Substitutions in a nanobody modelled against a putative pterin-4-alpha-carbinolamine dehydratase

Target, a putative pterin-4-alpha-carbinolamine dehydratase from Verrucomicrobiota: MACLAPITNGMIDSMTNTDAVSPSELAGFLETCSGWSQKESEICRTFQFQTFLKAIDFVQAVARVAEEAGHHPDISVHYNKVTLSLMTHSKGCLTTADFEVARRLNELVS

Starting nanobody (VHH): EVQLVESGGGLVQAGDSLRLSCTASGRTYLIYAYAWFRQAPGKEREFVSVIRSLVDKTDYADSVRGRFSISADSAKNTVYLQMNSLKPEDTAVYYCAVTTRPLRIRVYRPESYDHWGQGTQVTVSS

The site comprised helical stretches of the target spanning K54 to V65 and R104 to V109, together with loop residues F49 and S110. The nanobody approached it with all three CDR loops. Residues were numbered sequentially along each chain, without an antibody numbering scheme. All structures and binding outcomes were computational estimates, and none was measured. Each design was made from the best design so far and compared with it.

The first design, Y32E, replaced a CDR1 tyrosine that packed against target A61. Its predicted effect was to reduce binding, and no reliable pose was obtained. A short, charged side chain was probably a poor substitute for an aromatic ring against the nonpolar alanine.

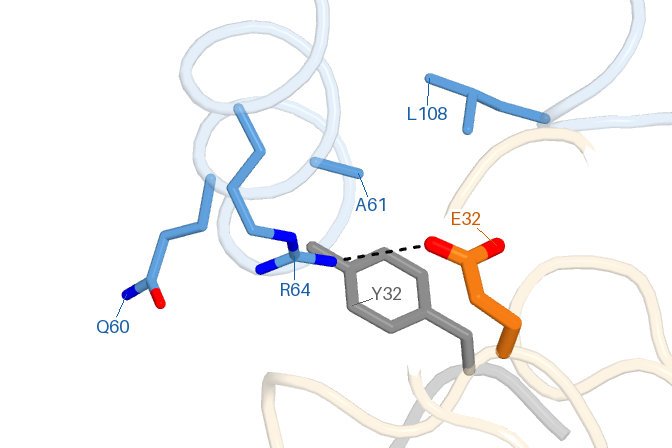
Y32E near target Q60, A61, R64 and L108, with the old side chain in gray, the new one in orange and target residues in blue. In every panel, a dashed line is a polar contact in that particular model; the description keeps to bonds found in a majority of the models.

K57G/P102N removed a CDR2 lysine resting on target S110 and a CDR3 proline packed against target R64 and V65. Predicted binding came out far weaker than for the starting design. The model could not place this variant with confidence. Both substitutions give the backbone more freedom and remove packing surface, so either could have been responsible.

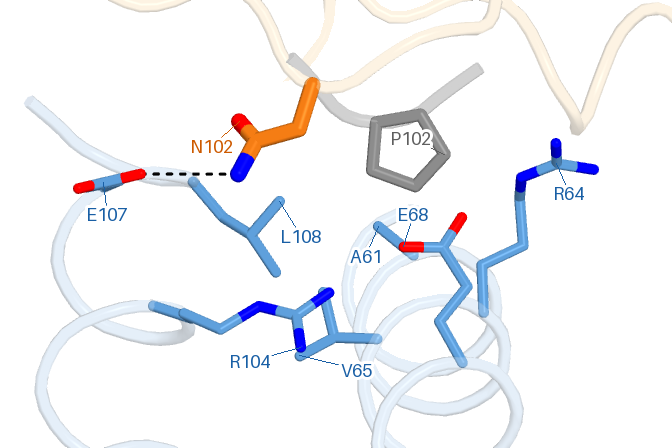
P102N with target A61, R64, V65, E68, R104, E107 and L108.

T100E altered a CDR3 residue that made a backbone hydrogen bond with target R64. The starting design remained the better predicted binder. E100 held no steady contact, and binder Y32 and L54 lost their packing on target A61 and L108, respectively. New hydrogen bonds joined binder Y32 and R52 to the backbone of target S110 and L108, and binder D56 to target Q50. The nanobody appeared to have shifted, without the new bonds making up for the lost contacts.

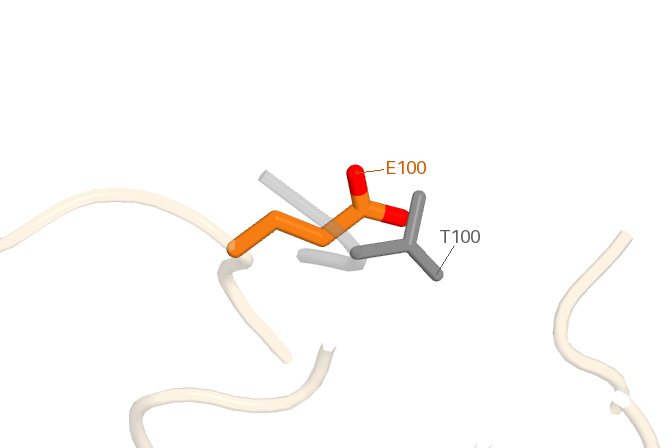
T100E, with no target residue close enough to be drawn.

K57H/R104W exchanged the lysine on target S110 and the nanobody's own R104, in CDR3, which only grazed target E107. The variant behaved as a compromised binder in the prediction. With no dependable pose, the cost could not be traced to either new ring.

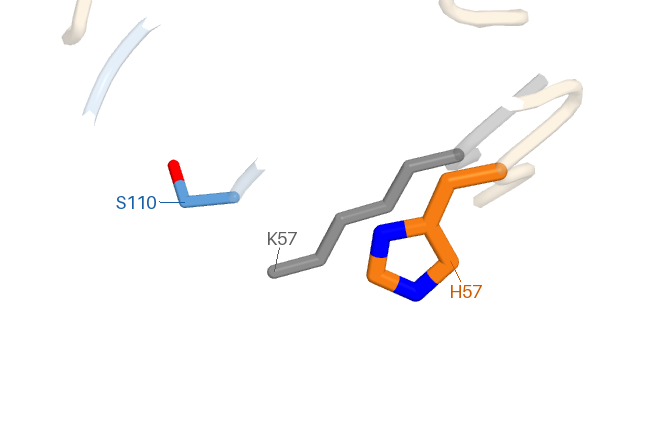
K57H beside target S110.

L30M/R101Y changed a CDR1 leucine lying against target D57 and a CDR3 arginine that brushed target R64. The pair left predicted binding about as it was and was not kept. M30 and Y101 made much the same contacts as their predecessors. Binder L103 gained packing on target V65, E107 and L108, but this brought no evident net benefit.

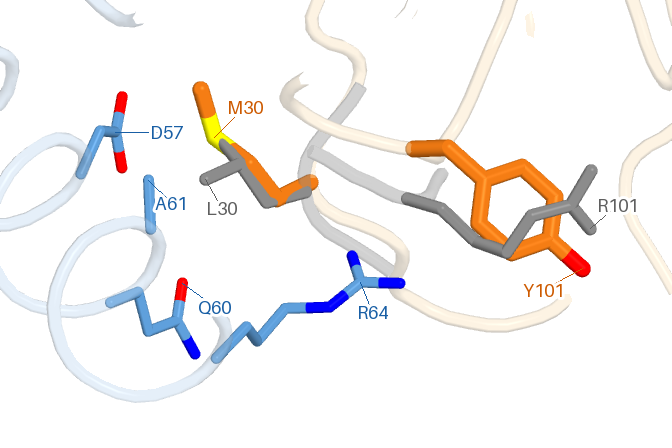
L30M/R101Y with target D57, Q60, A61 and R64.

L54T/R104L replaced a CDR2 leucine packed against target D57, F58 and L108, along with the binder arginine at the edge of target E107. Computed binding came out far weaker, and no convincing pose emerged. The smaller, more polar threonine plausibly failed to cover the hydrophobic surface of F58 and L108, although it was not tested alone.

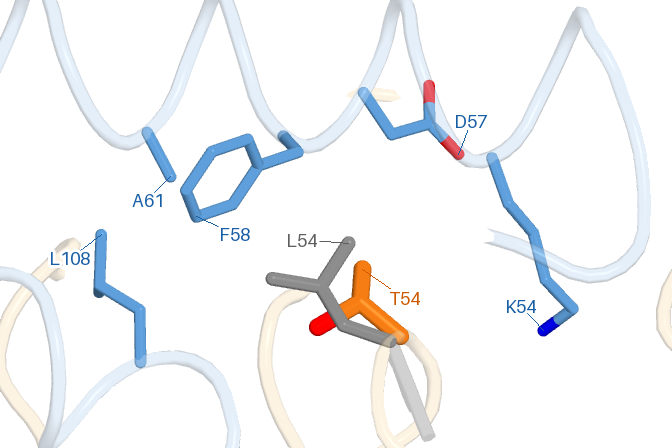
L54T laid onto the earlier design's pose, with target K54, D57, F58, A61 and L108.

R104G/R106H removed two CDR3 arginines, the first marginally touching target E107 and the second making no steady contact. This variant was predicted to outperform the starting design and became the best design so far. G104 and H106 were no more engaged than the arginines had been, but neighbouring L103 now packed on target V65, R104 and E107. Glycine may have let the loop settle, or the loss of positive charge may have eased its approach to the target's arginines; the substitutions were not separated.

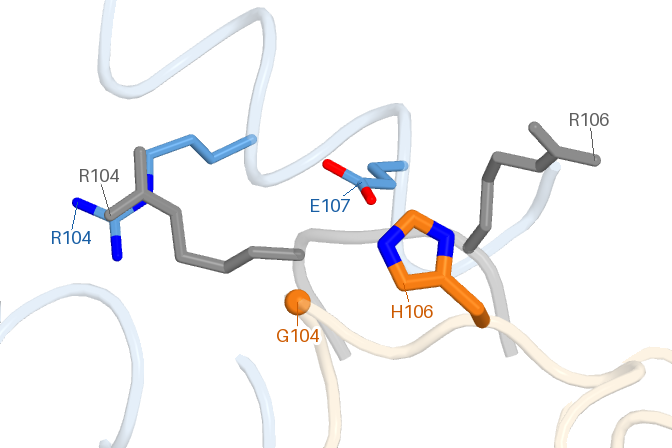
R104G/R106H in the nanobody, with the target's R104 and E107.

Y32H/L103W altered the tyrosine on target A61 and the CDR3 leucine, which by then lay against target V65, R104, E107 and L108. The variant was modelled as a poorer binder than the best design so far. H32 packed on target L108 instead of A61, and binder Y29 reached target Q60. W103 retained target V65 and R104 and both packed on and hydrogen-bonded to E68, but left E107 and L108. These new contacts apparently did not repay those given up.

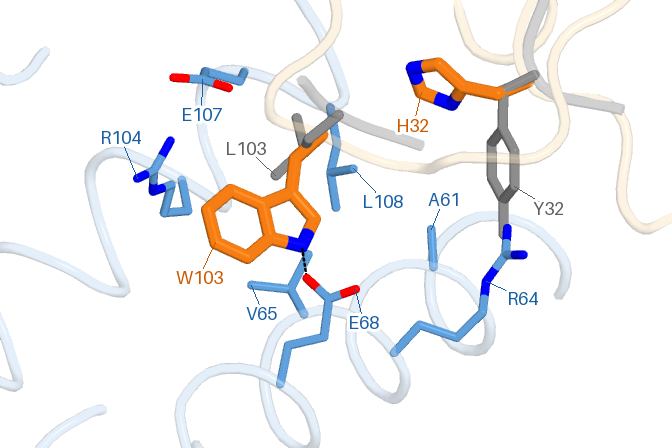
Y32H/L103W with target A61, R64, V65, E68, R104, E107 and L108.

L30G removed a CDR1 side chain that no longer had a steady target contact in this background. The effect was to boost predicted binding, and the substitution was carried forward. G30 formed a backbone hydrogen bond with target D57. Binder Y32 gained packing on D57 and hydrogen bonds to the backbone of target D57 and A61, while binder R52 lost its bond to the backbone of target E107. Glycine probably allowed CDR1 to sit closer to the helix, so that removing one side chain improved the contacts of another.

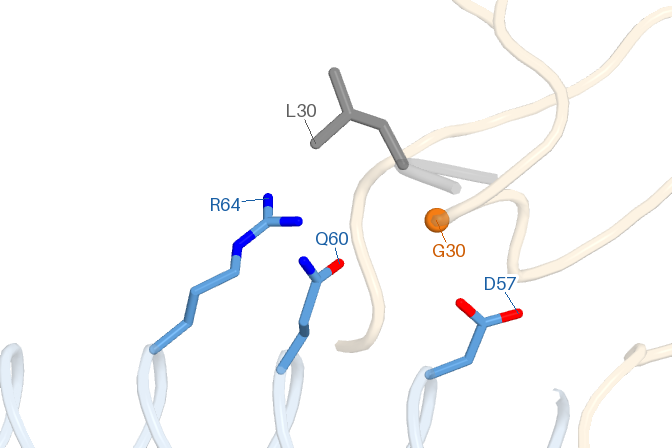
L30G with target D57, Q60 and R64.

R52E/D56L changed two CDR2 residues, an arginine that skimmed target S110 and an aspartate in a salt bridge with target K54. Binding was predicted to be far weaker than for the best design so far, and the pose was unresolved. Leucine cannot pair with the lysine's charge, a likely cause, though the charge reversal at position 52 may have contributed.

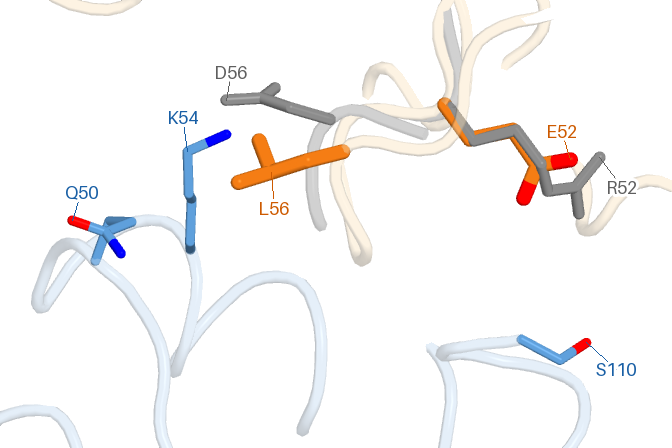
R52E/D56L laid onto the earlier design's pose, with target Q50, K54 and S110.

D56Y replaced the same salt-bridging aspartate on its own. The best design so far remained the better predicted binder by a wide margin. Y56 packed on target Q50 instead of pairing with K54. Binder L54 lost target L108, binder L103 lost target R104, and binder Y32 lost its backbone partner at target A61. Losses in all three loops suggested that the salt bridge helped to position the whole nanobody.

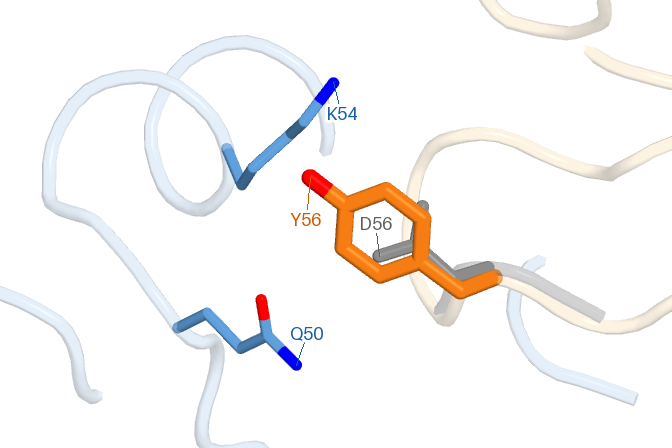
D56Y with target Q50 and K54.

T100V/P102Q altered the threonine with the backbone hydrogen bond to target R64 and the proline, now packed on target A61, R64 and L108. The variant behaved as a severely compromised binder in the model. V100 made only glancing contact with R64, and Q102 kept A61 and L108 but lost R64. Binder G30 and Y32 also let go of target D57. Because valine resembles threonine in shape, the missing hydroxyl or the missing proline ring may have changed how CDR3 was held.

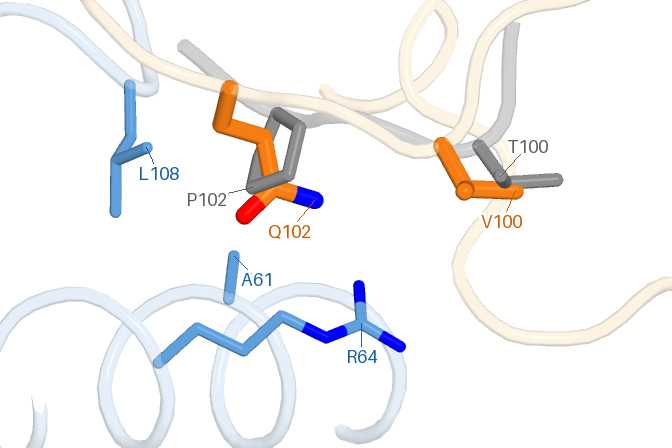
T100V/P102Q with target A61, R64 and L108.

Y32L/T100E replaced the tyrosine that packed on target D57 and A61 and bonded to their backbone, together with the threonine at target R64. The pair sharply reduced predicted binding. E100 did form a salt bridge with R64 this time, and binder Y29 packed on target Q60. However, L32 only packed, on target A61 and L108, while binder P102 lost target A61 and R64 and binder K57 lost target S110. An added charge pair was seemingly worth less than the surrounding fit.

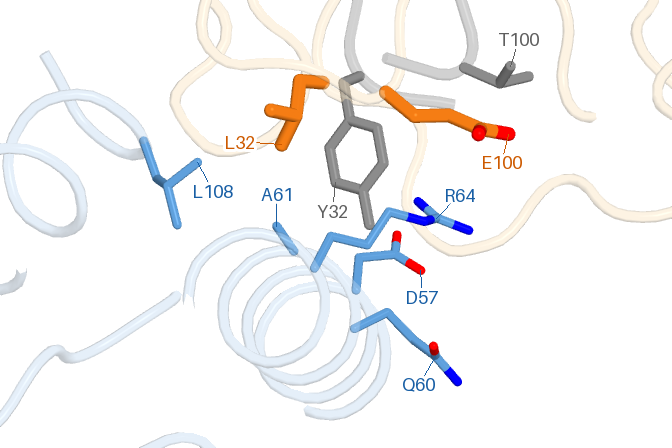
Y32L/T100E with target D57, Q60, A61, R64 and L108.

D56R reversed the charge of the residue paired with target K54. Modelled binding came out far weaker, with no trustworthy pose. Arginine would face a lysine of like charge, probably turning an attraction into a repulsion.

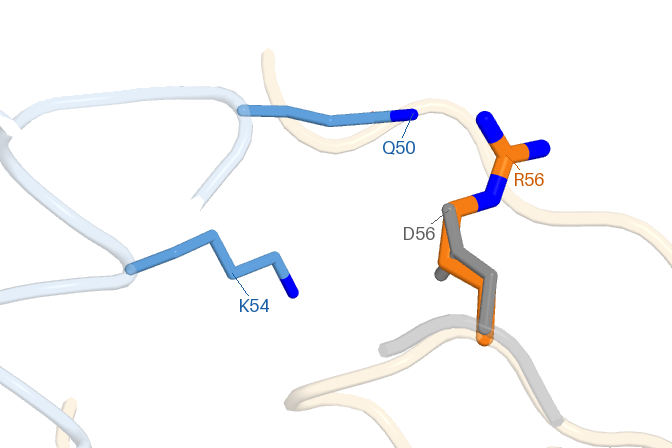
D56R with target Q50 and K54.

S53T/R101E changed a CDR2 serine that made a backbone hydrogen bond with target K54 and the CDR3 arginine that lightly touched target R64. The variant was predicted to surpass the best design so far and took its place. T53 preserved the hydrogen bond, and E101 formed a salt bridge with R64. Replacing a like charge with an opposite one, with no contacts lost elsewhere, was the likeliest explanation, although a contribution from T53 could not be excluded.

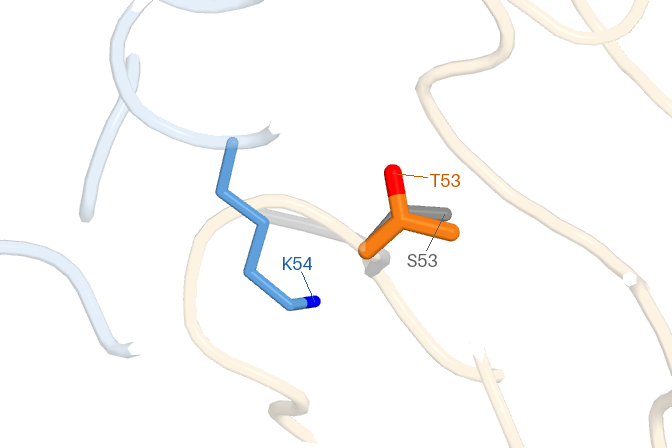
S53T beside target K54.

D56S put a small, neutral side chain in place of the aspartate bridging to target K54. The variant behaved as a weaker predicted binder. S56 still hydrogen-bonded to K54, but binder L54 lost its packing on target L108. The penalty was milder than with tyrosine or arginine, suggesting that a hydrogen bond could partly stand in for the charge pair.

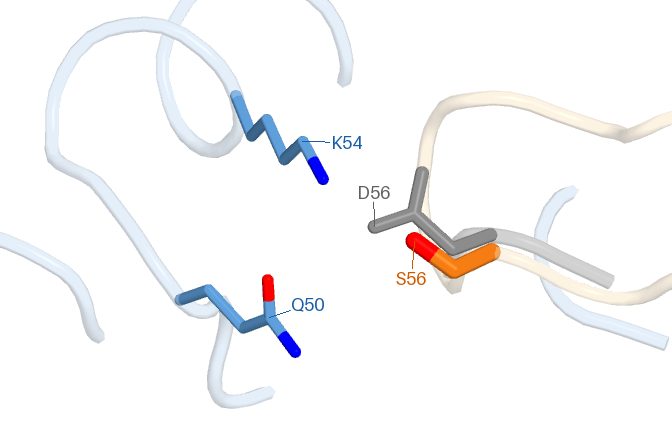
D56S with target Q50 and K54.

V107S/D114F changed two CDR3 residues that had no steady contact with the target. The substitutions lowered predicted binding. Neither new residue engaged the target consistently, so the contacts did not explain the result; an effect on the loop's shape was possible.

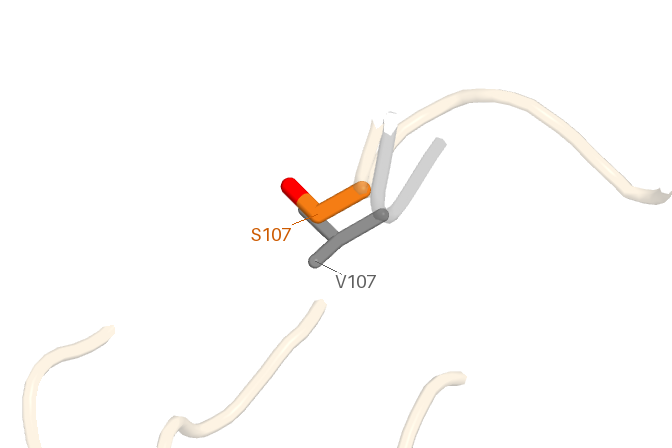
V107S, with no target residue close enough to be drawn.

G30S/L54K replaced the glycine whose backbone bonded to target D57 and the leucine on target D57, F58 and L108. Binding was computed to be far weaker than for the best design so far, and the nanobody could not be placed reliably. As with threonine at position 54, a polar residue probably suited the hydrophobic patch poorly, though serine at position 30 may also have disturbed CDR1.

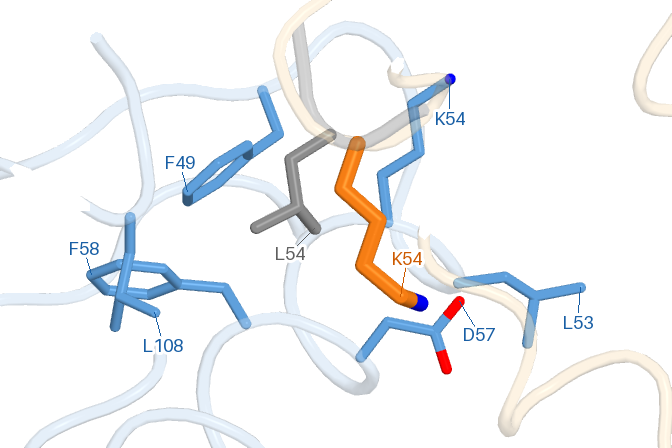
L54K laid onto the earlier design's pose, with target F49, L53, K54, D57, F58 and L108.

Y32F/L103F removed the hydroxyl from the tyrosine on target D57 and A61 and enlarged the leucine on target R104, E107 and L108. The best design so far stayed ahead in predicted binding. F32 retained the packing but lost the hydrogen bonds to the target backbone, while F103 kept target E107 and L108 and traded R104 for V65. The missing hydroxyl was a plausible cause, but it was not isolated from the larger residue at position 103.

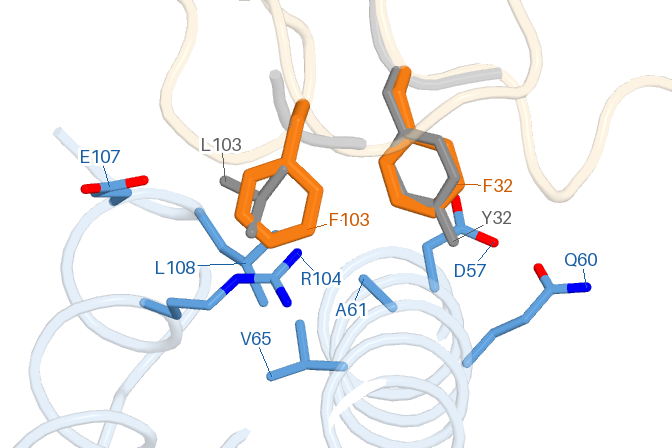
Y32F/L103F with target D57, Q60, A61, V65, R104, E107 and L108.

The best design overall carried L30G/S53T/R101E/R104G/R106H. It was predicted to bind far better than the starting nanobody, and its interface was modelled with confidence.

Final nanobody: EVQLVESGGGLVQAGDSLRLSCTASGRTYGIYAYAWFRQAPGKEREFVSVIRTLVDKTDYADSVRGRFSISADSAKNTVYLQMNSLKPEDTAVYYCAVTTEPLGIHVYRPESYDHWGQGTQVTVSS

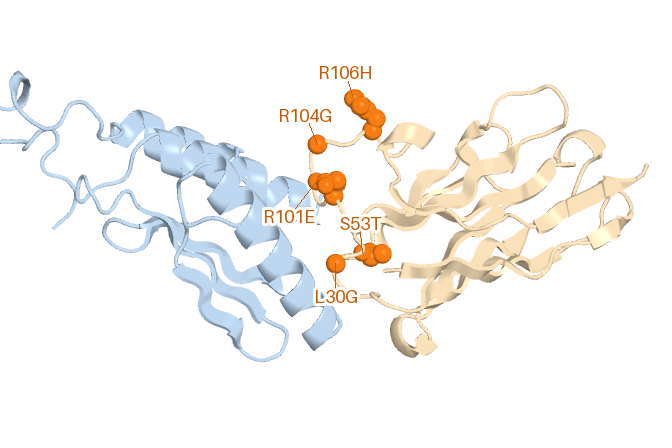
The final complex, with the target in pale blue, the nanobody in pale orange and side chains that differ from the start as orange spheres.

Taken together, the predictions favored acidic partners for two basic target residues, with binder D56 facing K54 and binder E101 facing R64. Between them, they favored leucine at binder position 54 against target F58 and L108, and tyrosine at position 32, which both packed on the helix at D57 and A61 and bonded to its backbone. Glycine at position 30 appeared to permit that close approach. In CDR3, the preferred arrangement was T100 bonded to target R64, P102 on target A61, R64 and L108, and L103 on target R104, E107 and L108, followed by G104 and H106, which were introduced as a pair. Binder T53, V55 and K57 completed the interface at target K54, V109 and S110, respectively.

The predictions argued most directly against losing the negative charge at binder position 56, especially to a bulky or positive residue, and against glutamate at position 32 or 100. Polar residues at 54, aromatic residues at 103 and replacements for K57 or P102 also occurred only in poorer predicted binders, though always alongside another substitution. New hydrogen bonds or salt bridges were not favored when they came at the expense of the existing fit.